Mutating a nanobody against a BLUF domain-containing protein

The target is a BLUF domain-containing protein: MDASKPRLCRLIYFSSVSSHLQESDLDDILAESIKRNERDGITGLLAYDEFNFMQVLEGEEDAVNRLYLGITADPRHQDVRLIQYEQIDHCQFDDWAMALAKLPEVPGNYINKLYGGFKPQLFSTRDALIYFNFLRNYLKRAA

The starting nanobody, numbered sequentially along its chain: QVQLQESGGGLVQPGGSLRLSCAASGTTYGLYLLGWYRQAPGKERELVASITRSGKAEYAESVEGRFTISRDNVKNTLYLQMNSLKPEDTAMYYCRDSSSRSWGQGTQVTVSS

Structure prediction before any mutation:
């Protein structure tokens, strides 16, 4: 009987940046995000190109849902759109409490070539997953 | 895959000083929140100090005013200057990158007369 096993989910969304962020502002925002995610058992990756955010979040369903609701109310995000919400058996993006990939500083992946750049507003669920799998592998190999 | 290596621990008398270092390698991508933790025998690992990439530092009450955390973002090295050491500071000290949830192997600090 496995009653203590948490129900896990994966959530992917994109949003527009409400204003141009300074790099030091982004570092502090990420530190806050990391602290929150460690406390709540959330992991994920964030992609950013000065105009758009796309983020994958994984963890216990209640924690991820609360975090997403906070994101939709955050004035730094505009036009938040959910790309995926799925119950999962295990996390795939759990190497980090949160890691940021700033584009174009990360080499392009297949999805970037397909769309002529980072265009999360055009990505299907499959595109977003492929993008984050590439990103995860790239970040793990940086040695 | 961030690798963290601590150094600078040792034996010191009460009132003495030590400077710990932690070299990060494997990636410069990330390292948004670095910290020093410590674990005394029979106790849980506790946060000592943390510092963001922009340089904002936070300290445990028990070490505030005595310890100073700093980082060199060019060398990807984290430091802890420990002054006015007390026997209660005796512990294994660990470097952590909270973004990647990575730990170093630790360096022992022993404060004894």
């Amino acid at each position: 009987m496995d009653a203590s096993k948490p129900r896990l989910c994966r959530l992917i969304y994109f949003s527009s940046v409400s204003s141009h962020l300074q790099e030091s502002d982004l570092d502090d925002i990420l530190a806050e995000s990391i602290k929150r995610n460690e406390r709540d058992g959330i992991t994920g990756l964030l992609a950013y190109d000065e105009f758009n955010f796309m983020q994958v979040l994984e963890g216990e369903e209640d924690a991820v849902n609360r975090l997403y609701l906070g994101i939709t109310a955050d004035p730094r995000h505009q036009d938040v759109r959910l790309i995926q919400y799925e119950q999962i058996d295990h996390c795939q993006f759990d190497d980090w409490a949160m890691a940021l990939a700033k584009l174009p500083e990360v080499p392009g992946n297949y999805i970037n070539k397909l769309y002529g750049g980072f265009k999360p507003q055009l990505f299907s669920t499959r595109d977003a997953l492929i993008y984050f799998n590439f990103l995860r592998n790239y970040l793990k190999r940086a040695a | 895959q961030v690798q963290l290596q601590e150094s600078g621990g040792g034996l010191v008398q009460p009132g003495g000083s030590l400077r710990l270092s932690c070299a990060a390698s494997g990636t410069t991508y990330g390292l948004y929140l670095l910290g020093w933790y410590r674990q005394a025998p029979g106790k849980e690992r506790e946060l000592v100090a943390s510092i963001t990439r922009s340089g904002k530092a936070e300290y445990a009450e028990s070490v505030e005013g005595r310890f100073t955390i700093s980082r060199d973002n060019v060398k990807n090295t984290l430091y802890l200057q420990m002054n006015s050491l007390k026997p209660e500071d005796t512990a294994m000290y660990y470097c952590r990158d909270s973004s990647s949830r990575s730990w170093g192997q630790g360096t022992q600090v022993t404060v004894s007369s």

All structures and binding outcomes here are computational estimates, and none has been measured.

1. Does Leu33Thr+Ser54Thr raise binding over the starting design, our first template? Prediction: it doesn't; it lowers it sharply. In the template, Leu33 in CDR1 rests against the target's helical Ile34 and Lys35, and Ser54 in CDR2 hydrogen-bonds to target Asp28. The variant has no reliable pose. Threonine shortens the first side chain and adds a branch to the second, and either change could be responsible.

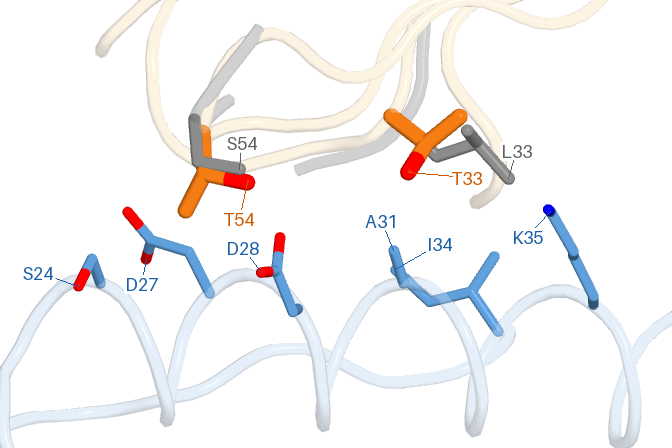
Leu33Thr+Ser54Thr laid onto the template's pose near target Asp28, Ile34 and Lys35, with old side chains gray, new ones orange and target residues blue. Only one of the repeated predictions is pictured each time, with dashes for its possible hydrogen bonds; the text goes by what most predictions agree on, which may be fewer bonds.

2. Would swapping the template for Leu33Met+Ser99Tyr improve our hit? Prediction: no, a major setback. Ser99 in CDR3 touches target Ile34 and hydrogen-bonds to the backbone of target Ala97 and Met98. Tyrosine may be awkward in so close an approach, but the variant cannot be placed with confidence, and Met33 could also contribute.

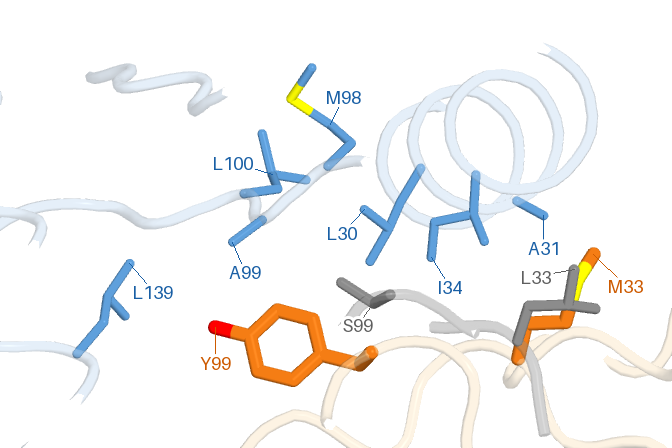
Leu33Met+Ser99Tyr with target Ile34, Met98 and Leu100.

3. How does Thr27Tyr+Ser98Ala+Ser99Tyr look for binding? Prediction: very poor; binding deteriorates badly. Thr27 in CDR1 only grazes target Ala142, whereas Ser98 in CDR3 makes a hydrogen bond to target Glu38 that alanine's side chain cannot. No dependable pose emerges. Tyr99 is again suspect, though it has not been tested alone.

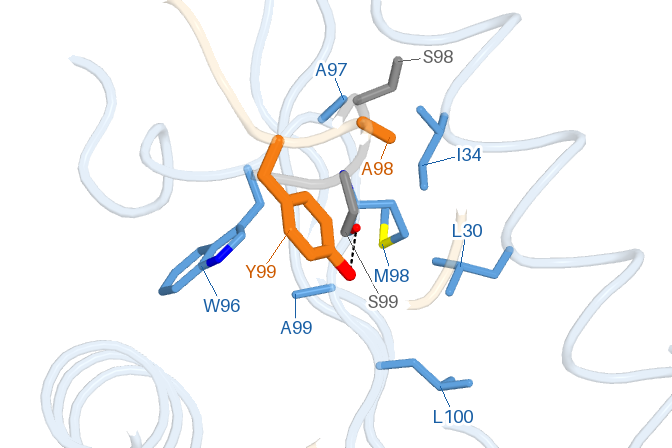
Ser98Ala+Ser99Tyr with target Ile34, Ala97 and Met98.

4. Does Tyr32Ile show enhanced affinity over the template? Prediction: yes, enhanced. Tyr32 in CDR1 lies against target Leu30, Ile34 and Leu100 and hydrogen-bonds to the Leu100 backbone. Isoleucine gives up that bond, keeps those nonpolar contacts and adds target Ala31. A compact aliphatic side chain seems to suit this hydrophobic patch better than the ring. This variant becomes the template.

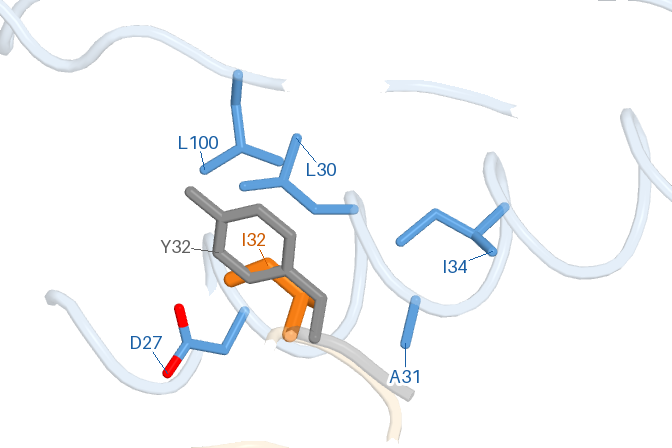
Tyr32Ile with target Leu30, Ala31, Ile34 and Leu100.

5. What is the binding consequence of Arg96Leu+Ser99Asn? Prediction: greatly reduced binding. Arg96 in CDR3 forms a salt bridge with target Glu38, which leucine cannot replace, and Asn99 alters the residue that bonds to the target's backbone. The variant's pose is uncertain, so the lost charge is only a plausible cause.

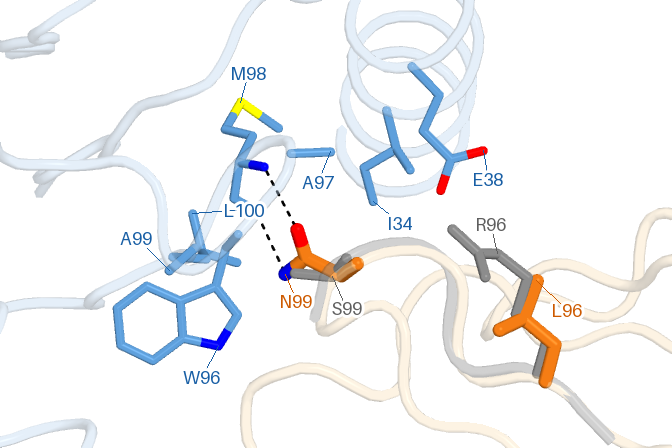
Arg96Leu+Ser99Asn with target Glu38, Ala97 and Met98.

6. Does Leu33Tyr+Leu34Met+Ser99Ala raise binding? Prediction: it doesn't; it lowers it. Tyr33 keeps the contacts with target Ile34 and Lys35 and adds Ala31. Binder position 34 has no lasting target contact before or after. Ala99 touches target Ile34 and pairs backbone to backbone with Ala97 and Met98. These contacts do not explain the loss, and the template stays.

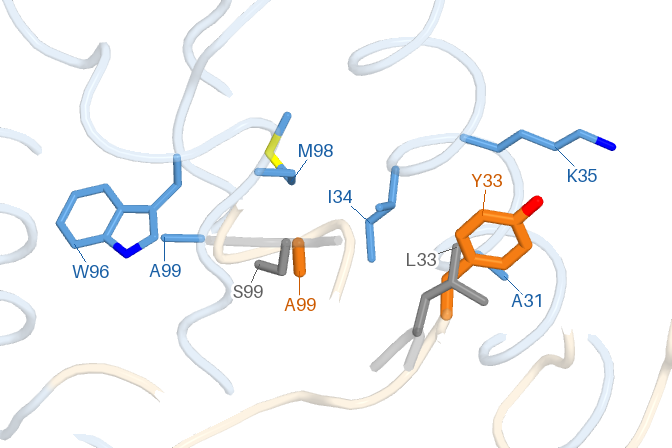
Leu33Tyr+Ser99Ala with target Ala31, Ile34, Lys35 and Met98.

7. Would moving to Thr52Phe+Ser98Asn+Ser99Lys improve our hit? Prediction: no, a severe setback. Thr52 in CDR2 lightly brushes target Asp28 and Ala31, while the two serines hydrogen-bond to target Glu38 and the Ala97–Met98 backbone. All three side chains grow, so crowding is possible, but there is no trustworthy pose to show it.

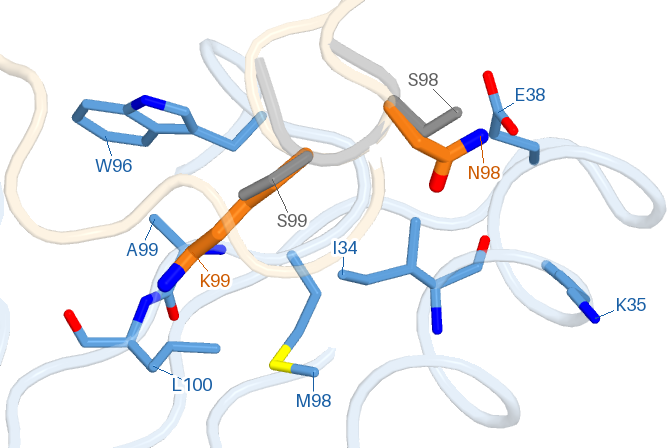
Ser98Asn+Ser99Lys laid onto the template's pose near target Ile34, Glu38 and Met98.

8. How does Glu58Tyr look for binding? Prediction: poor; binding deteriorates. Glu58 in CDR2 forms a salt bridge with target Lys35, which the neutral tyrosine only skims. Since nothing else is mutated, the charge pair very likely matters, and Glu58 stays.

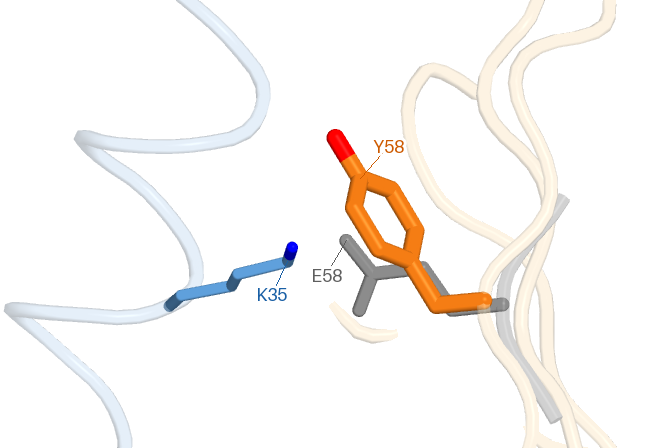
Glu58Tyr with target Lys35.

9. Does Tyr29Asn+Ser99Ala show enhanced affinity? Prediction: yes, enhanced. Tyr29 in CDR1 makes only glancing contact with target Leu100, Glu105 and Leu139. Asn29 settles against the target strand at Ala99 and Leu100 and hydrogen-bonds to the Leu100 backbone. The binder's Ala99 again touches target Ile34 and pairs with Ala97 and Met98, while its Thr27 gains a hydrogen bond to the target's Ala142 backbone. Asparagine's amide plausibly suits an exposed strand edge, but neither mutation is isolated. Both enter the template.

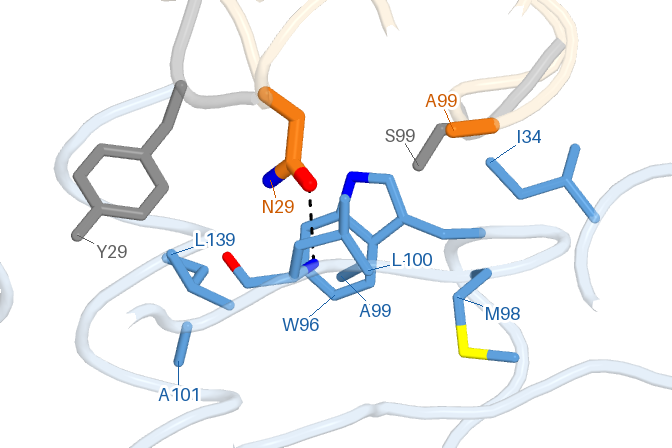
Tyr29Asn+Ser99Ala with target Ile34, Met98, Ala99 and Leu100.

10. What does Gly26Phe do to binding? Prediction: essentially unaltered binding. Neither residue at this CDR1 position holds a steady contact with the target. Neighboring Thr27 loses its contacts with target Ala142 and Ala143, including the hydrogen bond, which suggests that these contribute little. The template keeps Gly26.

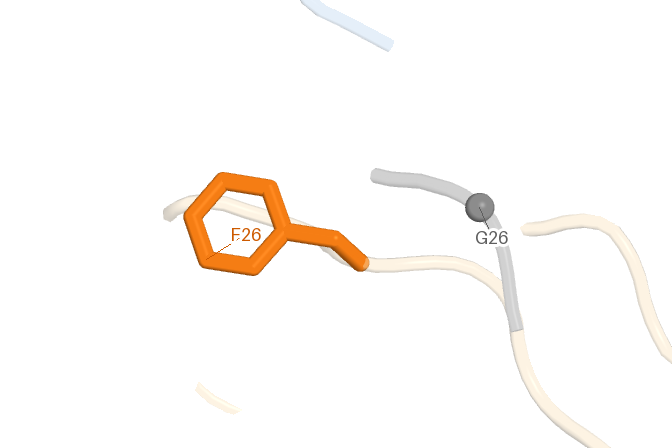
Gly26Phe, with no target residue close enough to be drawn.

11. Does Gly26Phe+Arg53Lys+Ala99Gln raise binding? Prediction: it does. Phe26 just reaches target Ala142 and Ala143. Lys53 in CDR2 keeps arginine's salt bridge to target Asp27 with less packing. Gln99 retains contact with target Ile34 and hydrogen bonds to the Ala97–Met98 backbone, and adds Trp96, so size alone does not exclude a residue here.

Elsewhere, binder Lys56 gains a salt bridge to target Asp28 and Ile32 reaches Asp27, while Thr27 loses its bond to target Ala142 and Asn29 its contact with target Ala99. Gly26Phe was neutral alone, which points toward the other mutations without separating them. All three enter the template.

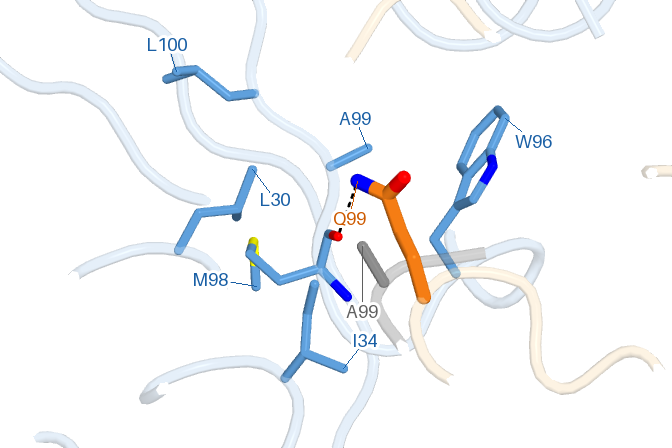
Ala99Gln with target Ile34, Trp96 and Met98.

12. Would adopting Thr28Ser+Ile32Pro+Lys53Arg improve our hit? Prediction: no, a large setback, with no credible pose. In the template, Thr28 in CDR1 touches target Leu139, Ile32 covers target Asp27, Leu30, Ala31 and Ile34, and Lys53 pairs with Asp27. Arg53 served in earlier templates, so suspicion falls more on the others, especially proline, which constrains the backbone and offers less packing surface.

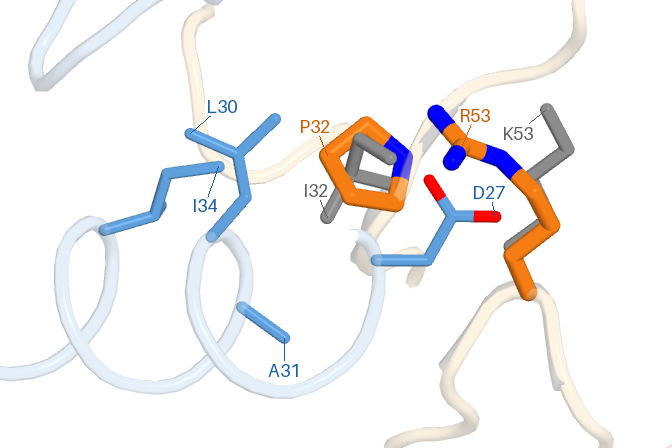
Ile32Pro+Lys53Arg laid onto the template's pose near target Asp27, Leu30, Ala31 and Ile34.

13. How does Thr27Leu+Arg96Tyr+Ser100Leu look for binding? Prediction: very poor; binding falls steeply. Leu27 loses threonine's faint contact with target Ala142, although Thr28 now bonds to that residue's backbone. Tyr96 replaces the salt bridge to target Glu38 with a neutral hydrogen bond and packing. In CDR3, Ser100 hardly meets target Asp95 and Trp96, whereas Leu100 leans on Trp96. Binder Ile32 also loses target Asp27. The new contacts apparently cannot offset the losses.

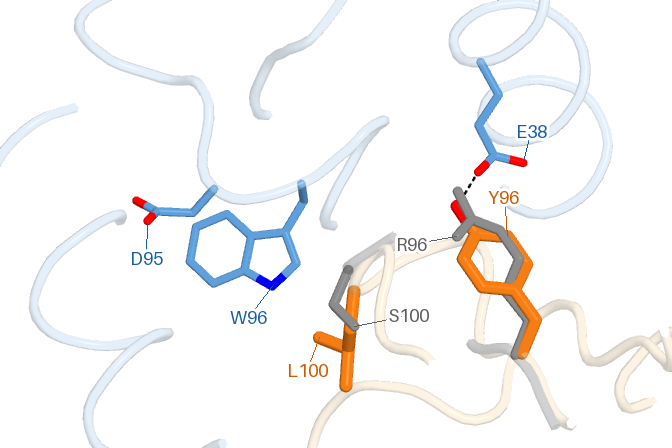
Arg96Tyr+Ser100Leu with target Glu38, Asp95 and Trp96.

14. Does Ile32Trp+Arg96His+Ser100Lys show enhanced affinity? Prediction: no, diminished. Trp32 keeps isoleucine's contacts and adds target Leu100, Lys100 lies against target Trp96, and binder Thr28 and Asn29 gain backbone hydrogen bonds. However, His96 offers target Glu38 a hydrogen bond and packing in place of a salt bridge, and binder Ser54 loses its bond to target Asp28. Those losses may outweigh the gains, though no single mutation can be blamed.

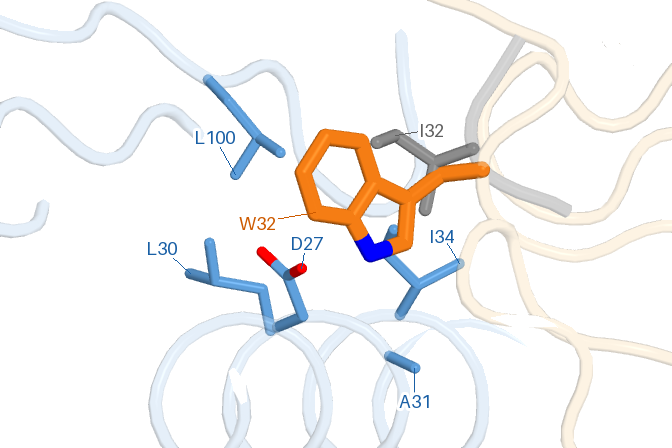
Ile32Trp with target Asp27, Leu30, Ala31, Ile34 and Leu100.

15. What is the binding consequence of Arg96Leu+Ser100Phe? Prediction: much reduced binding. Leucine again removes the charge facing target Glu38, and phenylalanine puts a ring where serine sat lightly beside target Asp95 and Trp96. With no convincing pose, their effects cannot be separated.

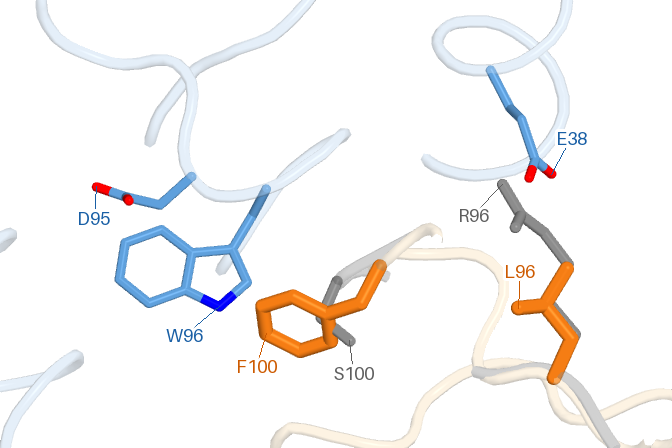
Arg96Leu+Ser100Phe laid onto the template's pose near target Glu38, Asp95 and Trp96.

16. Does Ser100Ile raise binding? Prediction: it doesn't; it lowers it drastically. Ile100 finds no stable target contact, and the pose shifts. Binder Arg96 and Ser98 both lose target Glu38, and Ile32 trades target Ile34 for Leu100. New contacts from Ser98 to target Ile34 and Gln99 to target Ala99 do not compensate. Ser100 may help CDR3 sit properly despite its slight contact, which would fit the losses in every variant that enlarges it.

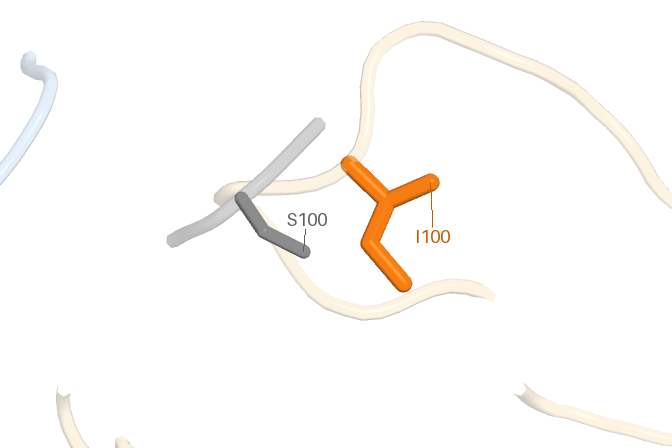
Ser100Ile with the old binder laid onto the new pose and no target residue close enough to be drawn.

The best design is variant 11, which carries Gly26Phe+Tyr29Asn+Tyr32Ile+Arg53Lys+Ser99Gln relative to the start. It has a confidently modelled interface and is predicted to bind far better than the starting nanobody.

Its sequence: QVQLQESGGGLVQPGGSLRLSCAASFTTNGLILLGWYRQAPGKERELVASITKSGKAEYAESVEGRFTISRDNVKNTLYLQMNSLKPEDTAMYYCRDSQSRSWGQGTQVTVSS

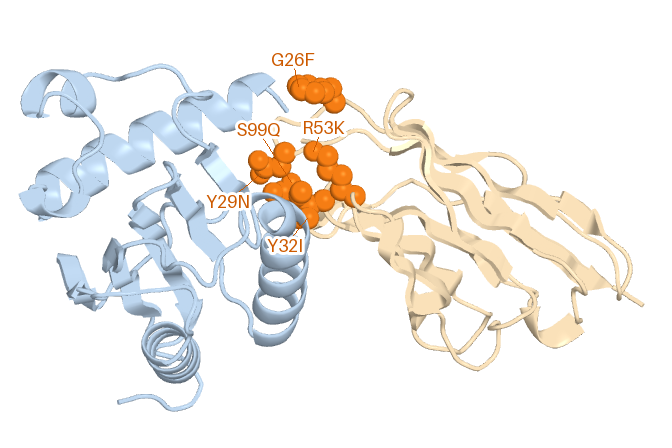
The whole final complex, with the target pale blue, the binder pale orange and side chains that differ from the start as orange spheres.

What does this target want from a binder? The predictions favor a compact aliphatic side chain, Ile32, on the target's Leu30, Ala31 and Ile34, with Leu33 alongside. Around this patch they favor complementary charges: binder Lys53 and Lys56 at target Asp27 and Asp28, Glu58 at Lys35, and Arg96 at Glu38. Binder Ser54 and Ser98 add hydrogen bonds to Asp28 and Glu38. The target's exposed backbone is met by binder Asn29 at Leu100, Gln99 at Ala97 and Met98, and Arg101 at Asp94.

The predictions argue against neutralizing the binder's Glu58 or enlarging its Ser100, each costly in a single mutation. On weaker evidence from combined mutations, they also disfavor replacing its Arg96, Leu33 or Ser98, putting proline or tryptophan at 32, and putting tyrosine, asparagine or lysine at 99. Extra contacts alone are no promise of better predicted binding, especially when they come at the price of a salt bridge.